User: Which surface of the target, a cystatin domain-containing protein from Cyprinidae, does this nanobody cover?

Target: MSHWSPVKPVTSKVENICSEMKPQVQEKANAQFDVYVPIDFISTNEHGVNYTYVVKVDVGGDKCVHAKIFEAGGGKLILQDILYPKTTNENLVPF

Starting binder: EVQLVESGGGLVQTGDSLRLSCAASGSISSLGNTAWFRQAPGKQRELVARVFEDGSTSYADFAKVRFTISRDTAKQTVYLQMSSLRPEDTAVYYCAVYYSGRLYWGQGTQVTVSS

Folding the sequences together gives this model.
Amino acid sequence: MSHWSPVKPVTSKVENICSEMKPQVQEKANAQFDVYVPIDFISTNEHGVNYTYVVKVDVGGDKCVHAKIFEAGGGKLILQDILYPKTTNENLVPF
Amino acid sequence: EVQLVESGGGLVQTGDSLRLSCAASGSISSLGNTAWFRQAPGKQRELVARVFEDGSTSYADFAKVRFTISRDTAKQTVYLQMSSLRPEDTAVYYCAVYYSGRLYWGQGTQVTVSS
């Protein structure tokens, strides 16, 4: 079983990671988001490297995206998948 | 339950300054992750400024020279200092706080800047 962190509010680092992936999130959602505000996240890693984040992003209209983002050692980012639309009340879970 | 109250809005002239306040009440113990948003008539709500739990800040491009977000933990209040106000700053300003797994919103305070 993968070990995921508790839900935590986004940090400036996670906000930056999530904002860098905005074009890919929009493409995968087939939508344009004028509101795009990361809120909280969960994460997991492999011995301190190769982090995966699942980030809840408020996109307005009481809708959210849950974005799954992989950060390789060295800092390269890959959007792995999204769940959209979600409501603001739906908790983050690993997917 | 968390309750947020914005204040400090009003009618001002171009070039004036205003300080908006967002005060938390109820059982809230921290405003560690708080943001100001604004919404002008007919437009979508947009982020103005954000303070994170570690005290670092983030600003929208239009705000980063003229506006300052700050937090007073003793008063459980977050401020938005707005300087050199312009008619395009006219909007309802909302604060939002992330607390206990949820994002809470205030009711908003109106800022109107006349030319």

Expert: It covers a loop and helix from Pro9 to Glu15, a strand from Val37 to Asp40, and nearby Asp58, numbering each chain sequentially. All structures and binding outcomes here are computed, not measured.

User: The first step puts valine in place of binder Phe52, which rests against target Val10, Thr11, Ser12 and Glu15. Would binding be unaffected?

Expert: No, predicted binding drops, and no reliable pose emerges. Valine is probably too short to cover that patch.

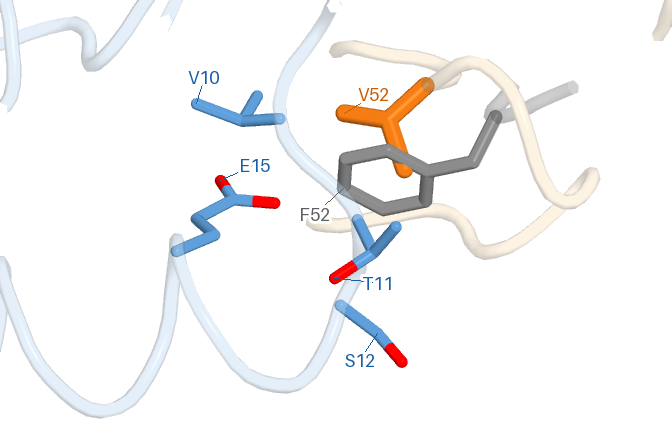
Valine in place of Phe52, with the old side chain gray, the new one orange, and target Val10, Thr11, Ser12 and Glu15 blue. The close-ups each come from a single predicted structure, whose polar contacts are dashed; the discussion ignores those that don't recur across predictions.

User: Does tryptophan in place of Phe52, on that same patch, improve recognition?

Expert: No, predicted recognition worsens greatly, leaving the pose uncertain. Together with valine, this suggests a space sized for phenylalanine. The starting design remains the running best.

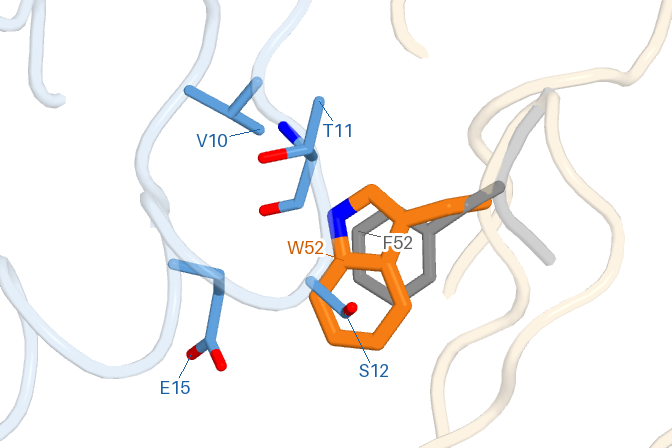
Tryptophan in place of Phe52, beside target Val10, Thr11, Ser12 and Glu15.

User: Binder Glu53 grazes target Pro9, and binder Gly101 grazes target Asp40. With phenylalanine in place of Glu53 and tryptophan in place of Gly101, is affinity lost or gained?

Expert: It gains predicted affinity and becomes the running best. Phe53 finds no lasting contact, while Trp101 lies against target Val7 and its backbone hydrogen-bonds to target Lys56. Binder Arg45, Arg50 and Leu103 add packing against target Val35, Glu15 and Val37, respectively. More buried surface may explain the gain, though neither mutation is isolated.

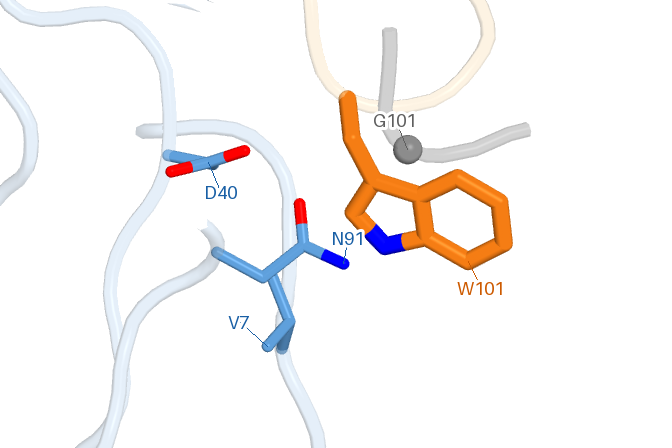
Tryptophan in place of Gly101, beside target Val7, Asp40 and Asn91.

User: Next come glycine in place of that Trp101 and phenylalanine in place of Leu103, which touches target Val37, Ile39 and Asp58. Does binding go down?

Expert: Yes, predicted binding goes down. Gly101 keeps the backbone bond but loses target Val7, and Phe103 retains only target Ile39. Despite new contacts elsewhere, lost packing probably dominates; either mutation could be responsible.

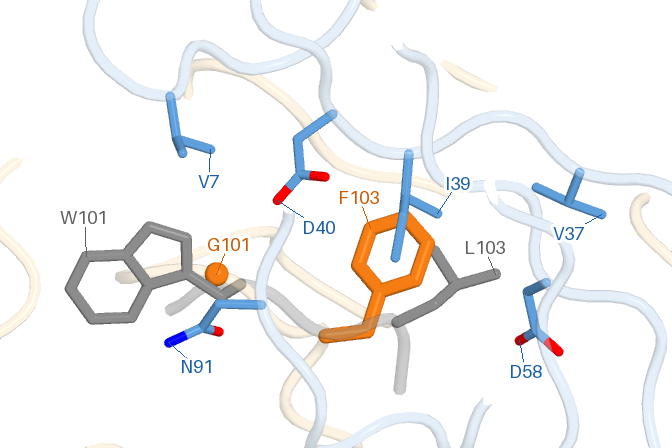
Glycine in place of Trp101 and phenylalanine in place of Leu103, near target Val7, Val37, Ile39 and Asp58.

User: Binder Asn33 hydrogen-bonds to the backbone of target Val10, a residue binder Phe52 also touches. Following glycine in place of Asn33 and leucine in place of Phe52, how does the binder compare with the running best?

Expert: It is predicted to bind far worse, with no dependable pose. Removing both amide and ring plausibly loosens the hold on that loop.

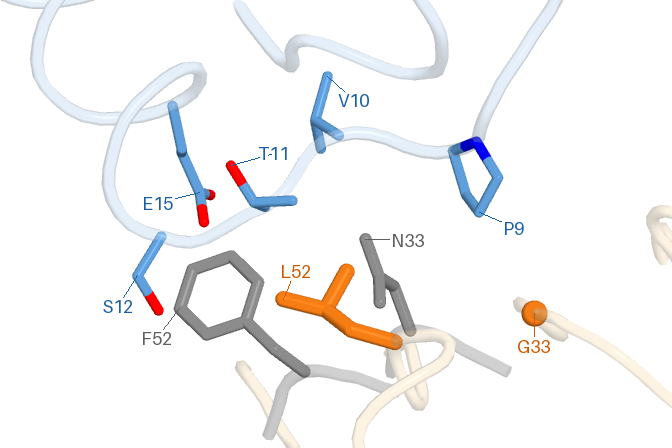
Glycine in place of Asn33 and leucine in place of Phe52, near target Pro9, Val10 and Glu15.

User: Binder Ser58 only brushes target Glu15. Would arginine in place of Ser58 mature affinity?

Expert: No, predicted affinity stays about flat, so the running best stands. Arg58 forms a salt bridge with target Glu15 and hydrogen-bonds to target Asn16 and the Ser12 backbone. The cost of desolvating and ordering arginine may offset these bonds.

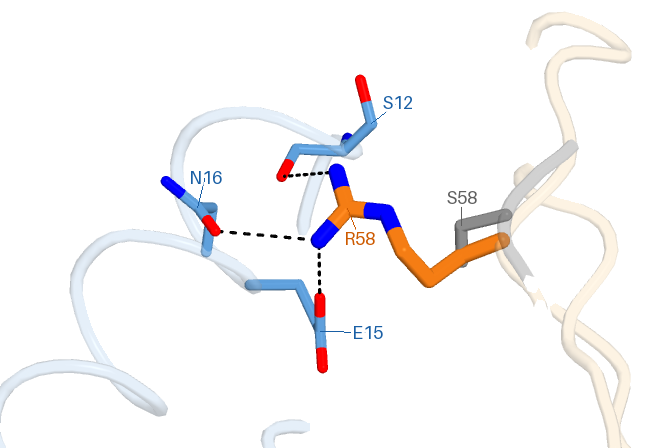
Arginine in place of Ser58, beside target Ser12, Glu15 and Asn16.

User: Binder Tyr98 lies against target Pro9, Ile39 and Asp40, hydrogen-bonding to the last. Is binding unaffected by isoleucine in place of Tyr98 and valine in place of Asn33, the partner of target Val10?

Expert: No, modelled binding drops greatly, and the pose is unresolved. Neither new side chain can hydrogen-bond, which may explain it.

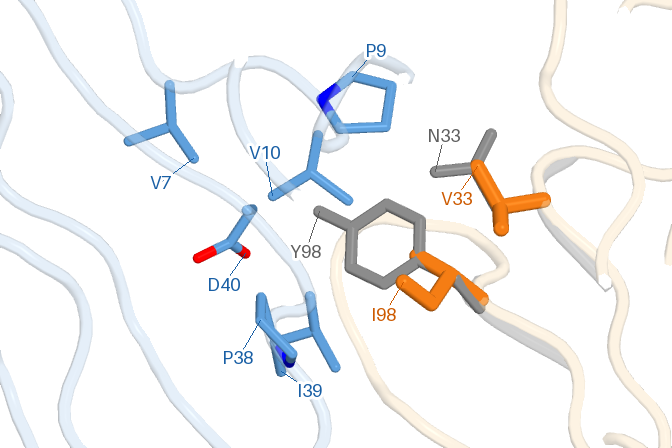
Isoleucine in place of Tyr98 and valine in place of Asn33, overlaid on the earlier pose near target Val10, Ile39 and Asp40.

User: Does tryptophan in place of Leu103, which meets target Val37, Ile39 and Asp58, improve recognition?

Expert: No, predicted recognition is much worse, and the binder cannot be placed reliably. The double ring probably crowds a site that suits leucine.

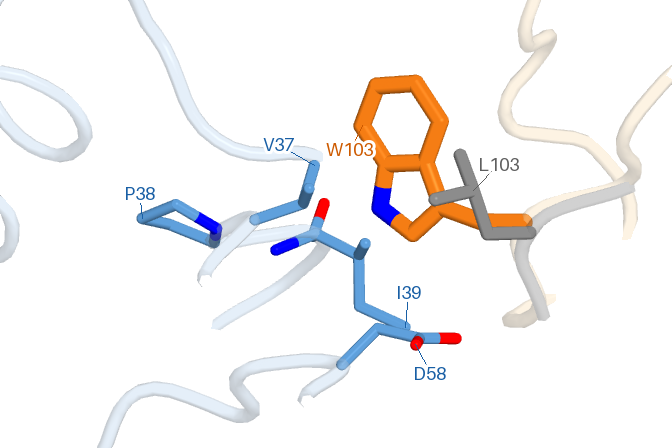
Tryptophan in place of Leu103, overlaid on the earlier pose near target Val37, Ile39 and Asp58.

User: Take leucine in place of Phe52 and proline in place of Tyr98, whose rings cover target Val10 and Ile39, respectively. Does this variant lose or gain affinity?

Expert: It loses a great deal of predicted affinity and has no trustworthy pose. Losing both aromatic rings is a likely cause, and proline may also distort the binder's backbone.

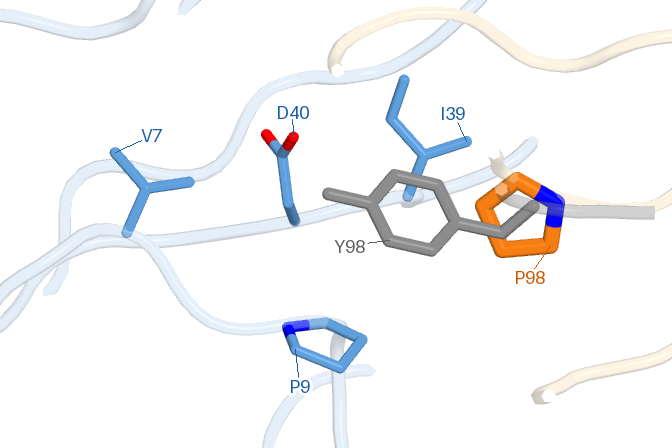
Proline in place of Tyr98, overlaid on the earlier pose near target Pro9, Ile39 and Asp40.

User: Does binding go down after leucine in place of Phe52, by the target's helix, and serine in place of Leu103, on its strands?

Expert: Yes, it is expected to fall steeply, and the binder's placement is unclear. Less nonpolar contact at both patches may be responsible.

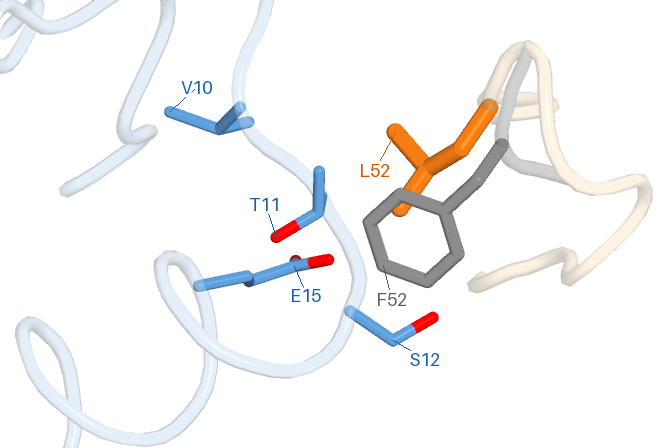
Leucine in place of Phe52, beside target Val10, Thr11, Ser12 and Glu15.

User: Binder Ser56 has no stable contact, while Tyr98 bonds to target Asp40. How does leucine in place of Ser56 with aspartate in place of Tyr98 compare with the running best?

Expert: Computed binding is far worse, and no clear pose results. Asp98 might repel target Asp40, though Leu56 could contribute too.

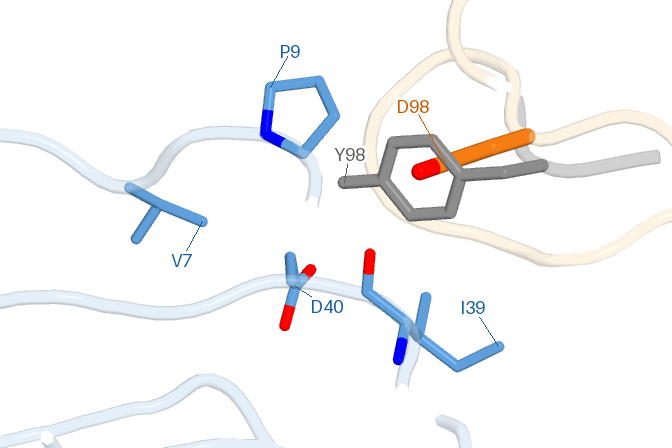
Aspartate in place of Tyr98, beside target Pro9, Ile39 and Asp40.

User: Binder Ser30 also lacks a stable contact. Would aspartate in place of Ser30 mature affinity?

Expert: No, predicted affinity erodes sharply, and the pose becomes uncertain. The contacts do not explain this; perhaps the CDR1 loop changes shape.

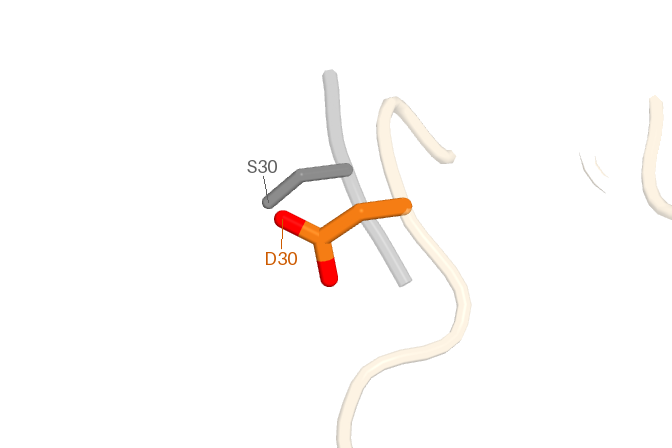
Aspartate in place of Ser30, overlaid on the earlier pose, with no target residue close enough to draw.

User: Would leucine in place of Asn33 and leucine in place of Phe52, both contacts of target Val10, leave binding unaffected?

Expert: No, predicted binding is much poorer, with no settled pose. Leucine presumably replaces neither the hydrogen bond nor the flat ring.

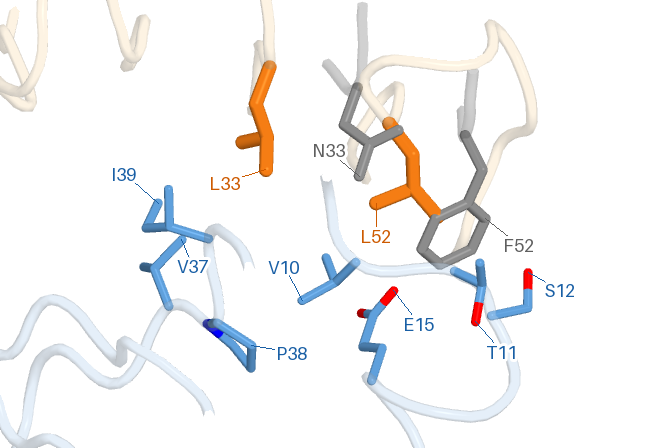
Leucines in place of Asn33 and Phe52, near target Val10, Glu15 and Ile39.

User: This step puts serine in place of Thr34, which has no persistent contact, and arginine in place of Ser58, which skims target Glu15. Does recognition improve?

Expert: Yes, predicted recognition improves, and both mutations join the running best. Arg58 makes a salt bridge with target Glu15 and a hydrogen bond with target Asn16. Binder Trp101 reaches target Asn91, while binder Arg45 loses its packing against target Val35. Arginine alone makes little difference, so Ser34 seems to help indirectly, without a steady contact of its own. Whether it needs Arg58 is untested.

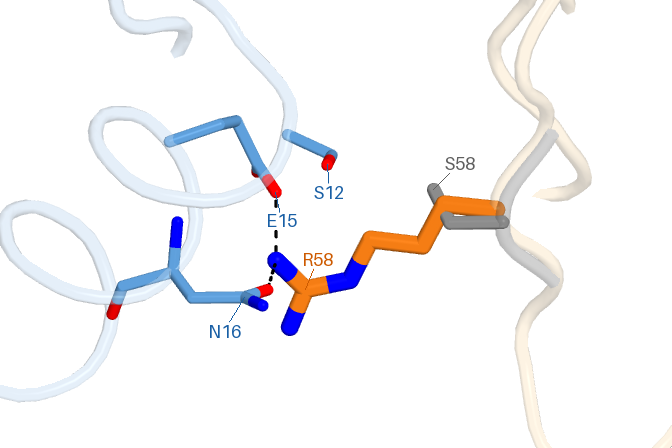
Arginine in place of Ser58, near target Ser12, Glu15 and Asn16.

User: Is affinity lost or gained with threonine in place of Asn33, which bonds to target Val10, and methionine in place of Phe52, which covers target Val10 to Ser12 and Glu15?

Expert: Much predicted affinity is lost, and the pose is in doubt. Threonine may be too short for the backbone bond, and flexible methionine may fit less well than a ring; their effects cannot be separated.

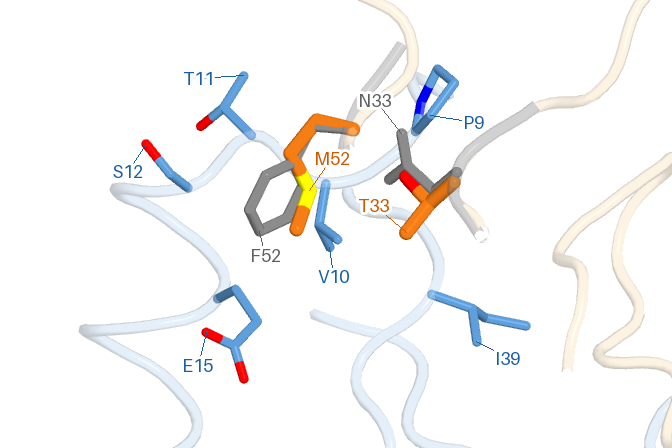
Threonine in place of Asn33 and methionine in place of Phe52, overlaid on the earlier pose near target Val10, Thr11, Ser12 and Glu15.

User: With histidine in place of Arg58, the partner of target Glu15 and Asn16, does binding go down?

Expert: Yes, predicted binding goes down. His58 hardly reaches Glu15, and binder Trp101 loses target Asn91. Shorter and mostly neutral, histidine probably cannot sustain the salt bridge.

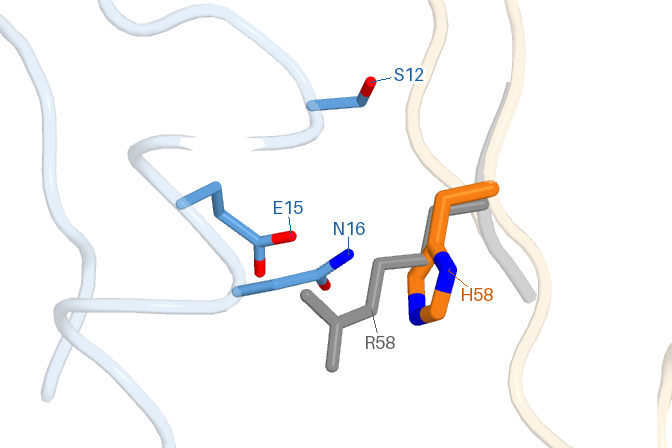
Histidine in place of Arg58, beside target Ser12, Glu15 and Asn16.

User: Following lysine in place of Tyr98, which spans target Pro9, Ile39 and Asp40, how does binding compare with the running best?

Expert: It is predicted to be far worse. Lys98 touches Ile39 and forms a salt bridge with Asp40, but loses Pro9. A charge pair apparently cannot replace the ring's broad packing.

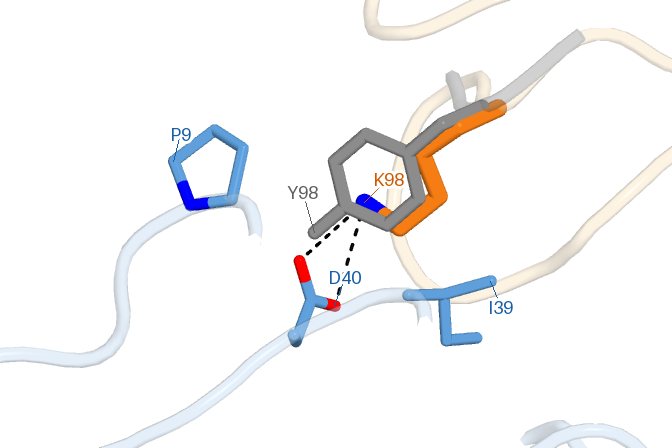
Lysine in place of Tyr98, beside target Pro9, Ile39 and Asp40.

User: Binder Ser100 makes no lasting contact with the target. Would proline in place of Ser100 mature affinity?

Expert: Yes, predicted affinity matures, making this the running best. Pro100 has no lasting contact either, but binder Arg102 now rests against target Thr88. Proline may stiffen the CDR3 loop in a shape that suits the target.

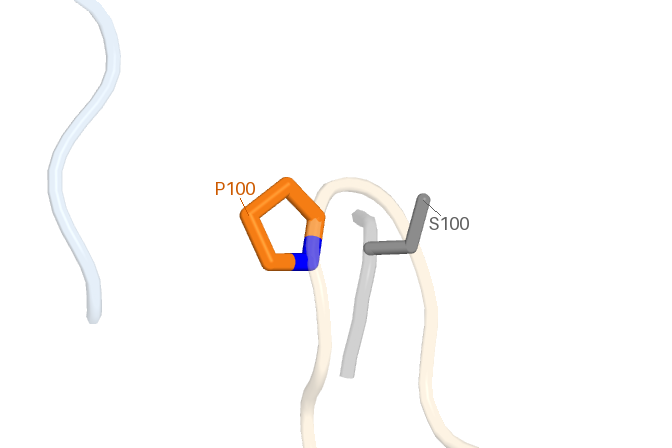
Proline in place of Ser100, with no target residue close enough to draw.

User: Which design is best overall?

Expert: The one carrying Ser34, Phe53, Arg58, Pro100 and Trp101. It is predicted to bind far better than the start, with a confidently modelled interface.

Final binder: EVQLVESGGGLVQTGDSLRLSCAASGSISSLGNSAWFRQAPGKQRELVARVFFDGSTRYADFAKVRFTISRDTAKQTVYLQMSSLRPEDTAVYYCAVYYPWRLYWGQGTQVTVSS

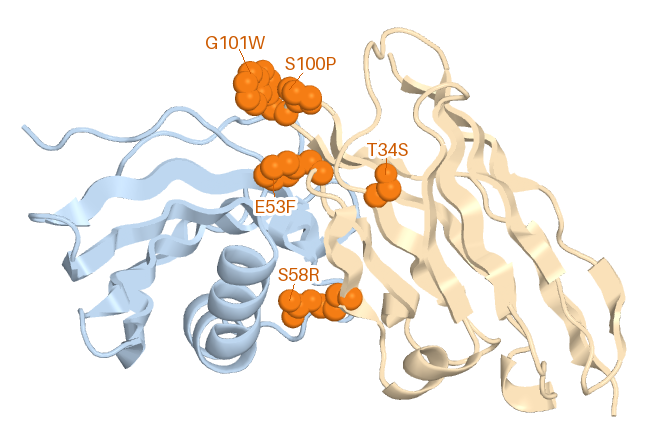
The whole final complex, with the target pale blue, the binder pale orange, and side chains that differ from the start as orange spheres.

User: What does this target want from a binder?

Expert: On the target's loop and helix, the predictions favor binder Phe52 for packing, Asn33 for a hydrogen bond to the backbone of target Val10, and long, positive Arg50 and Arg58 to pair with target Glu15. On the strands, they favor binder Tyr98, which both packs and hydrogen-bonds at target Asp40, and the medium-sized, nonpolar Leu103 against target Val37 and Ile39. At the edge, they favor binder Trp101 reaching target Val7 and Asn91, with Pro100 beside it. The evidence for Asn33 and Trp101 comes only from paired mutations.

They disfavor valine or tryptophan at binder position 52, histidine at 58, losing the ring at 98, a bulky aromatic at 103 and aspartate at 30. Overall, they favor close-fitting side chains, and an added salt bridge alone does not ensure a gain.